Side-chain edits to a minibinder against F17 fimbrial protein

The starting design is a 78-residue minibinder that lays its β-strands and adjoining loops against a patch of F17 fimbrial protein made mostly of loops. All structures and binding changes described here are predictions of a computational model, not experimental observations.

Target sequence: MKLYPSALITGLCGLLAMPAAMAADGTIDFLGRIIGPTCDINDGNPSFNVELPTVSTTALSVVGKSAGRQPFQIRLTGCVPETGRVMTYFEPGPTINPRTGRLITNTGVGQAGNVEVGLLNNQQRTMDLREGPGFQDSQVVDITAGNAYLDYFAEYMPVGSVTPGDVRTQVRYSIVHY

Starting design: MIKFSGPYELYDYRELSDGNRWFYYSSASKDGLDLAIFYDKRYKLVWVFFWDKDDNFLEVEEIPADEFDFSDYGIEED

Predicted starting complex, target first:
């Protein structure tokens, strides 16, 4: 760095020492942002409801024989980067039945009994929600032009003698980027 | 809050690909409970699931990991 010699610069006053000019001529600020991969989920509504069909207990009379299979979709748009691969991870939580890998449903007055909700991948194979990322049998899909469509199914699964009532359950999820 | 009716024996566990684990306990008492315990390290939450000996699901409890006594179940924190 070449600087003004402070002792060689004198003013008209004759008694002032020349200040040492160690300052730069100016500052360049470099400002930016680094983000991870992102998508907009379901047009900004990432928490959403899936309405299962109303079914009779007679359709759920055999333990292990499901009914009421309902497709649902997680729609990704505006993905950055616009290409890549994504999967839904259905996260652990209080509704994951550790004995079955299905969703536990609400109990109590007015709630159906002896029924769970199973989730299936886009090949209609049952997923095991006890598993970690990449081991639930959730499909990996490509992002094309910033879009990806993650298709699943939900269904009632009798686990005993089903009693009539409302069925409610939930699961948290995240989008895994490759 | 469900009361425990006796000592619990770990009879299985299941390690996931992310390092989280399911732990499965059974009471020695025939009138006791069966448990499944999951520690979610990402959210620092513990889920405790309860069944009776007839395999009826009873309830699930959510417990912050810093309020859960892992030593009561022989679980090592990592």
């Amino acid at each position: 760095m070449k600087l003004y010699p402070s002792a060689l610069i004198t003013g008209l006053c004759g008694l002032l020492a020349m200040p040492a000019a160690m300052a730069a001529d100016g500052t360049i600020d470099f400002l930016g942002r680094i983000i991870g991969p992102t998508c907009d989920i379901n047009d900004g509504n990432p928490s959403f409801n899936v309405e299962l069909p109303t079914v009779s207990t007679t359709a759920l009379s055999v333990v292990g024989k499901s009914a009421g299979r309902q497709p649902f979709q997680i729609r990704l748009t505006g993905c950055v980067p616009e290409t890549g691969r994504v999967m839904t991870y259905f996260e652990p939580g209080p509704t994951i039945n550790p004995r079955t890998g299905r969703l536990i449903t609400n109990t109590g007055v007015g709630q159906a009994g002896n029924v769970e909700v199973g989730l299936l991948n886009n090949q209609q194979r049952t997923m095991d929600l006890r598993e970690g990322p990449g081991f639930q049998d959730s499909q990996v899909v490509d992002i094309t032009a910033g879009n990806a469509y993650l298709d699943y199914f939900a269904e009632y699964m009798p686990v005993g003698s089903v009693t009539p009532g409302d069925v409610r359950t939930q699961v948290r999820y995240s989008i895994v980027h490759y | 809050m469900i009361k425990f009716s006796g000592p619990y024996e770990l009879y299985d566990y299941r390690e996931l690909s992310d390092g989280n684990r399911w732990f499965y306990y059974s009471s020695a008492s025939k009138d006791g409970l069966d448990l499944a315990i999951f520690y979610d390290k990402r959210y620092k939450l513990v889920w405790v699931f309860f069944w009776d000996k007839d395999d009826n699901f009873l309830e699930v409890e959510e417990i912050p990991a810093d309020e859960f006594d892992f030593s009561d179940y022989g679980i090592e924190e990592d």

Binder residues W22, Y24, A36, F49 and W51 gather around target P98, while W47, F49 and V60 cover target P94. Salt bridges border these largely nonpolar contacts: binder D34 and D55 pair with target R99, binder R14 with target E131, and binder R42 with target E91. The binder loop from L16 to D18 lies along target E131 to F135. Each candidate is made from and compared with the baseline, the best design up to that point.

R14P/V60A is predicted to weaken binding greatly, and the model finds no reliable placement for the binder. Proline cannot replace the salt bridge from binder R14 to target E131, and it lacks the backbone NH that a strand normally uses. Alanine offers target P94 less surface than valine. Either edit could be responsible.

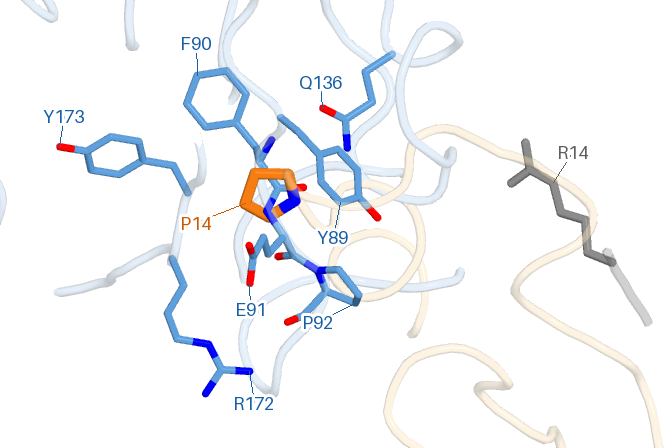
R14P, laid onto the earlier pose near target Y89, F90, E91 and P92, with the old side chain gray, the new one orange and target residues blue. Throughout, dashed lines are the polar contacts of just the one model drawn; the discussion ignores those that don't recur across predictions.

A36K makes the design far less likely to bind, by the model, and leaves its position on the target uncertain. Binder A36, in the third strand, sits against target P98. A long, charged lysine probably finds no room there and would also bring positive charge near target R99.

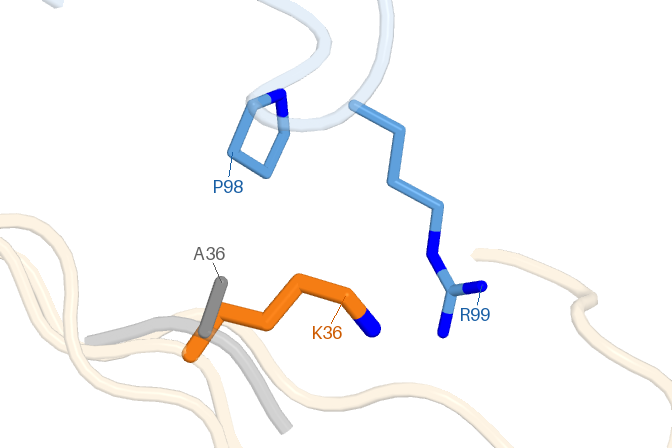
A36K with target P98 and R99.

F49Y is predicted to strengthen binding and becomes the baseline. In the fourth strand, binder F49 rests on target P94, I96, P98 and I104. Tyrosine keeps the ring against P94, P98 and I104 and adds hydrogen bonds to the backbone of target G93 and I96, while binder W47 gains contact with target P92. The hydroxyl plausibly satisfies backbone groups that a loop leaves exposed.

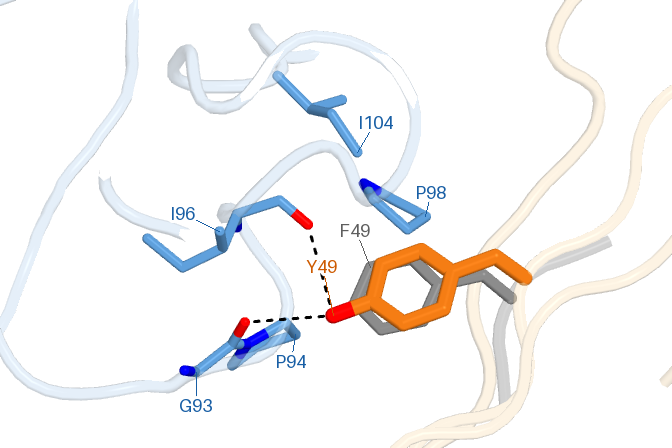
F49Y with target G93, P94, I96, P98 and I104.

With D18L/Y24Q, predicted binding is much weaker and no dependable complex emerges. In the baseline, binder D18 hydrogen bonds to target Y89 and touches P133, while binder Y24 lies on target P98 and hydrogen bonds to its backbone. Leucine cannot make the aspartate's hydrogen bond, and glutamine gives up the aromatic ring. Their shares of the loss cannot be separated.

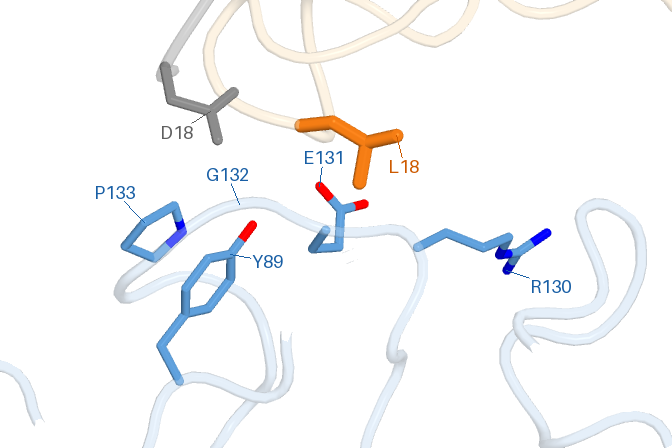
D18L, laid onto the earlier pose, with target Y89 and R130 to P133.

Y11M leaves predicted binding essentially unchanged and is not kept. Neither side chain at this first-strand position holds a lasting contact with the target. The binder does shift: its S17, D18 and R42 gain hydrogen bonds to target E131, G132 and Y89, respectively, while its W22 leaves target R130 and its D18 leaves target P133. These changes seem to cancel.

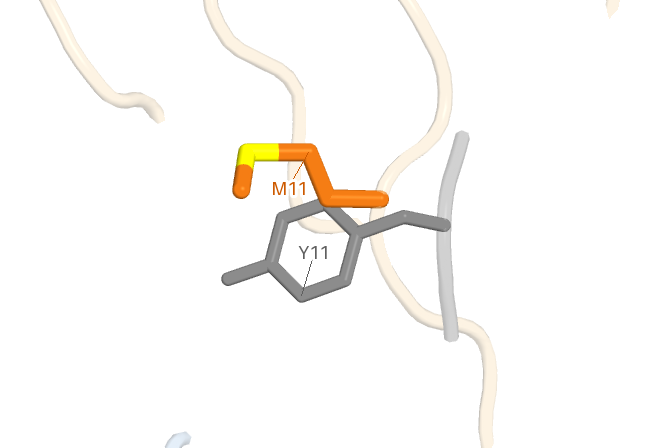
Y11M, with the old binder laid onto the new pose and no target residue near enough to draw.

By the model, Y24E is less likely to bind. The glutamate in the second strand forms a salt bridge with target R99, and binder R14 gains one with target D128. However, the tyrosine's packing and hydrogen bond at target P98 disappear, as does the hydrogen bond from binder W22 to the backbone of target R130. Exposed charge pairs apparently do not repay these losses.

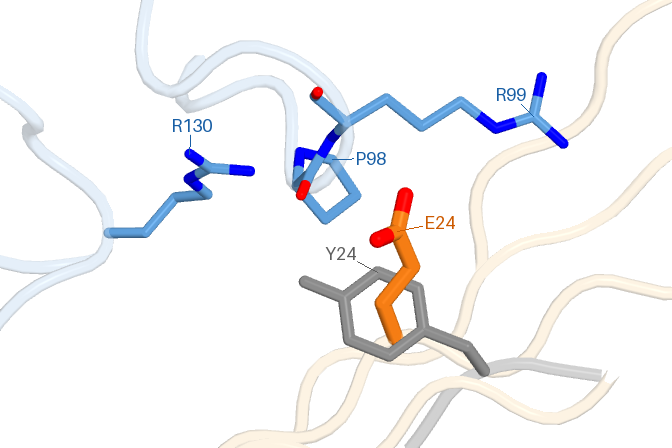
Y24E with target P98, R99 and R130.

F23I/D55S strengthens predicted binding, and both edits join F49Y in the baseline. Binder F23 has no persistent target contact, whereas I23, a branched residue well suited to a strand, lies against target P98 and R130. S55 gives up the salt bridge to target R99. The binder also settles differently: its W22 loses contact with target P98 and its hydrogen bond to R130, its S17 hydrogen bonds to target E131, and its D18 moves from target P133 to F135. The new packing is a plausible source of the gain, although this pair alone cannot establish that.

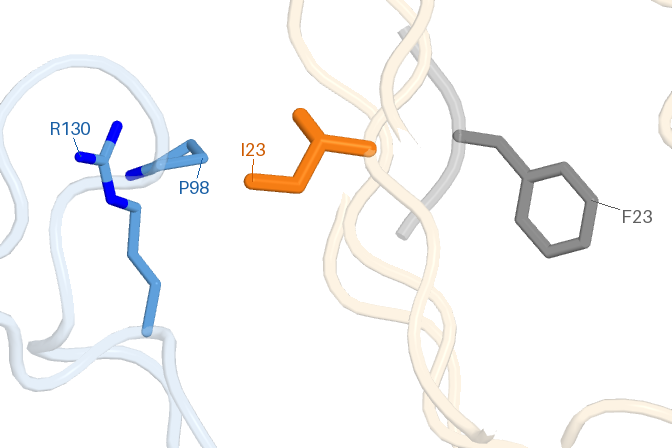
F23I with target P98 and R130.

The candidate carrying D34E is more likely to bind, by the model, and the edit is carried forward. Both acids form a salt bridge from the binder's third strand to target R99, so the contacts do not explain the improvement. The longer glutamate may reach the arginine with less strain.

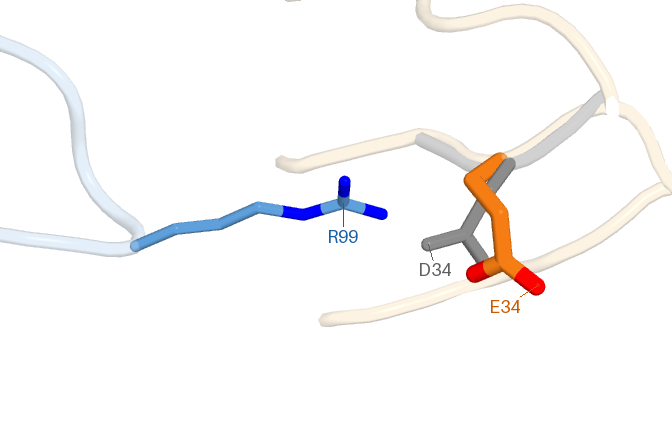
D34E with target R99.

V60Y is predicted to weaken binding severely, with no well-defined arrangement of the two proteins. Binder V60, in the fifth strand, meets target P94 with a compact nonpolar side chain. A tyrosine ring is probably too bulky for that space.

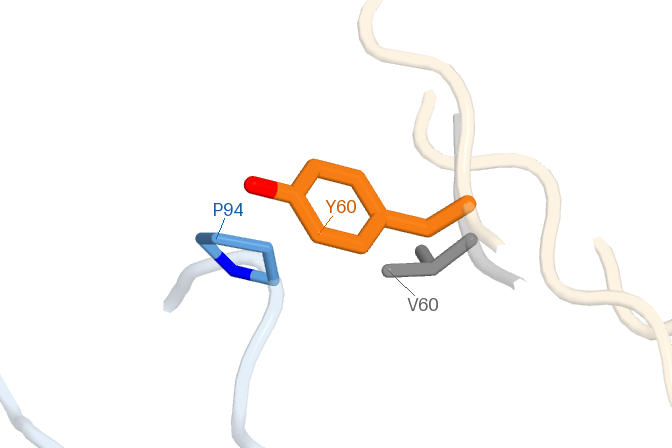
V60Y with target P94.

R21H/A36G leaves the binder much less likely to bind, according to the model. In the current baseline, binder R21 reaches from the second strand to touch target P92 and hydrogen bond to Y89 and the backbone of R130 and E131. The shorter histidine keeps none of this. Glycine at binder position 36 loses target P98, and binder Y49 loses its packing against target I96. New contacts from binder D40 to target P92 and from binder R42 to target Y89 evidently fail to compensate.

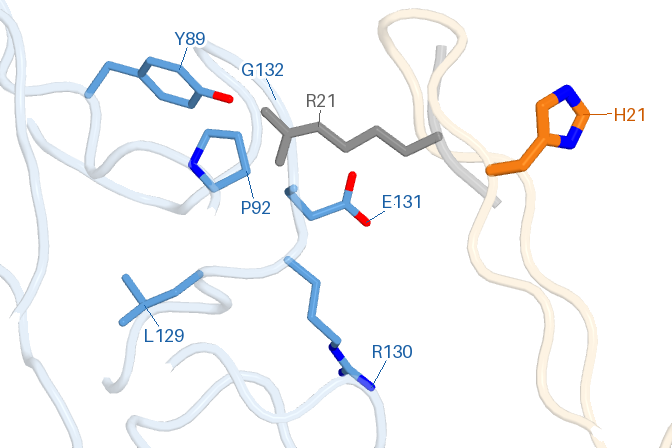
R21H with target Y89, P92, R130 and E131.

Y49F, a return to the starting residue, makes no appreciable difference to predicted binding, so the baseline keeps tyrosine. Phenylalanine loses the hydrogen bonds to target G93 and I96 but still covers P94, I96, P98 and I104. The hydroxyl that helps in the starting design thus appears dispensable once the other edits are present.

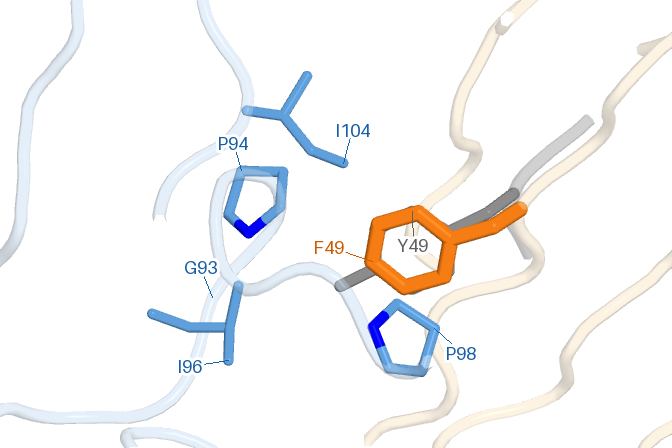
Y49F with target G93, P94, I96, P98 and I104.

S55D is about as likely to bind as the baseline, by the model, and serine stays. Binder S55 only grazes target R99, and aspartate restores the salt bridge from this loop, perhaps redundantly, since binder E34 already pairs with that arginine. This neutral reversal suggests that F23I supplies the benefit of F23I/D55S.

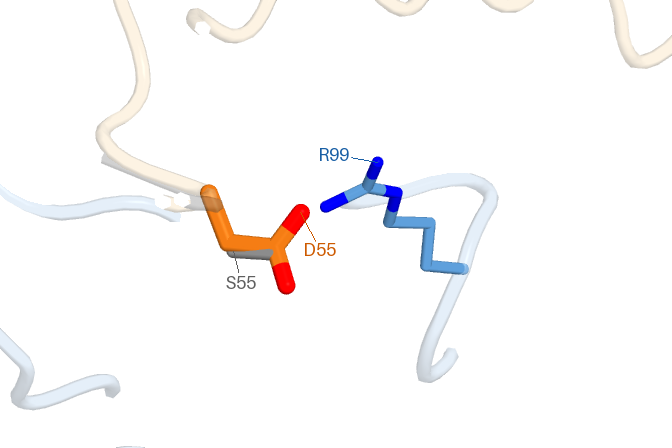
S55D with target R99.

For Y49I, the model predicts a large weakening of binding and cannot dock the binder convincingly. Isoleucine is nonpolar, but shorter and branched, and probably cannot span target P94, I96, P98 and I104 as a flat ring does. Since phenylalanine is tolerated at this binder position, the missing ring is a likelier cause than the missing hydroxyl.

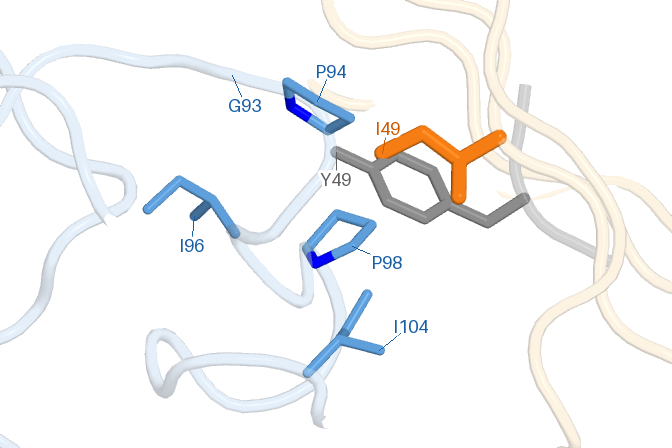
Y49I with target G93, P94, I96, P98 and I104.

R21W sharply weakens predicted binding. Tryptophan retains none of the arginine's contacts with target Y89, P92, R130 and E131. Binder Y25 also loses its hydrogen bond to the backbone of target P98, and binder A36 loses its packing there, although binder R42 picks up target Y89. Like histidine, tryptophan lacks the flexible reach and guanidinium group that seem to let arginine link separate target loops.

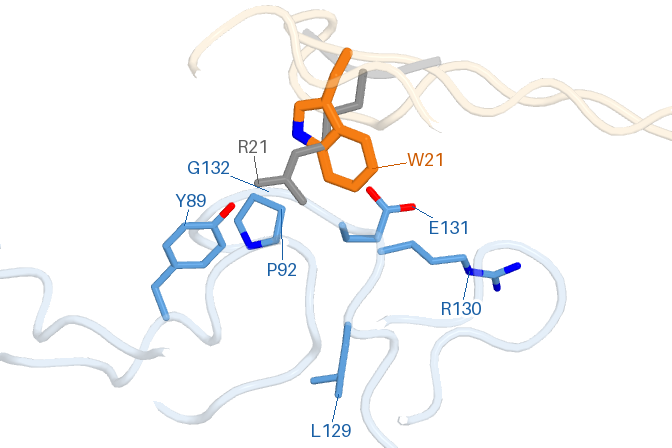
R21W with target Y89, P92, R130 and E131.

The model rates R14H/S17T far less likely to bind. Binder T17 preserves the serine's hydrogen bonds to target E131 and its contact with F135. Binder H14 no longer engages the target, forfeiting the salt bridge to E131, even though it also removes a positive charge from beside target R130. The contacts point to R14H, but an effect of threonine on the loop cannot be excluded.

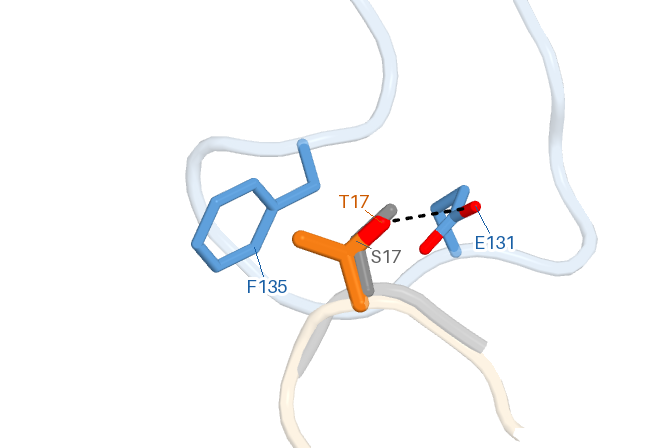
S17T with target E131 and F135.

D18N is predicted to weaken binding markedly. Binder D18 lies against target G132 and F135, whereas asparagine merely brushes F135, and neighboring binder S17 loses its contact with that ring too. These losses only partly explain so large an effect from a side chain of similar size. The aspartate's charge may help hold the binder loop in shape.

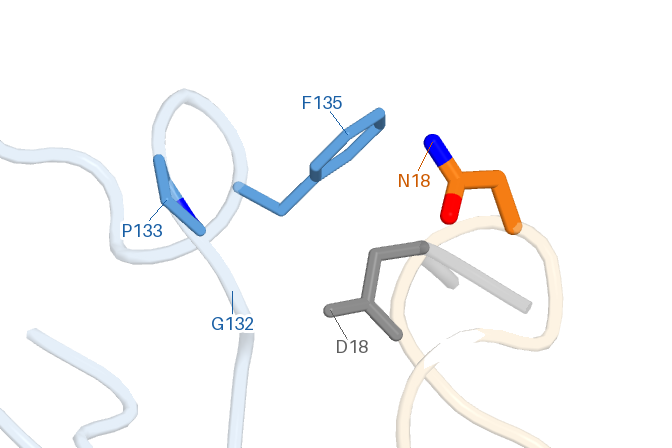
D18N with target G132, P133 and F135.

The best design overall carries F23I/D34E/F49Y/D55S. By the model, it is far more likely to bind than the starting design, and its interface is predicted with confidence.

Final design: MIKFSGPYELYDYRELSDGNRWIYYSSASKDGLELAIFYDKRYKLVWVYFWDKDSNFLEVEEIPADEFDFSDYGIEED

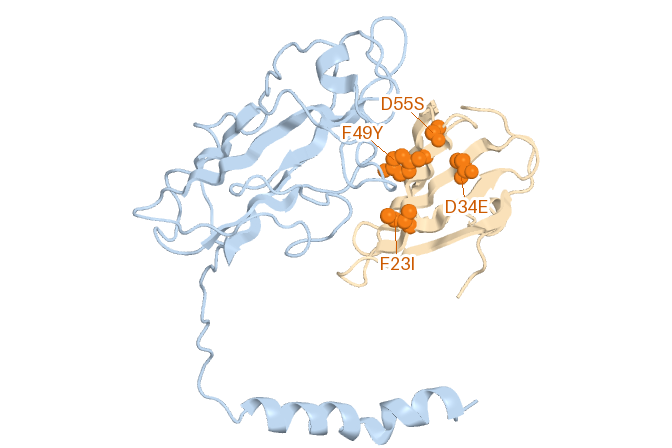
The final complex, with the target pale blue, the binder pale orange and side chains that differ from the start as orange spheres.

The predictions favor a binder that covers the target's proline-rich loop with closely fitted aromatic and small nonpolar side chains. Binder position 49 needs an aromatic ring over target P94, I96, P98 and I104, with tyrosine or phenylalanine serving in the final setting and W47 and W51 packing nearby. Isoleucine at binder position 23 and alanine at 36 suit target P98, and valine at 60 suits target P94.

Around this core, the model favors binder R21 for linking target Y89 to the backbone of R130 and E131, binder E34 opposite target R99, and binder D18 beside target G132 and F135. Binder R14 is probably worth keeping for target E131, although it changes only in paired edits. Binder positions 11 and 55 tolerate the alternatives tried. The predictions argue against lysine at binder position 36, a bulky ring at 60, a ring in place of R21, an aliphatic residue at 49, a neutral replacement for D18, and trading Y24 for an additional salt bridge.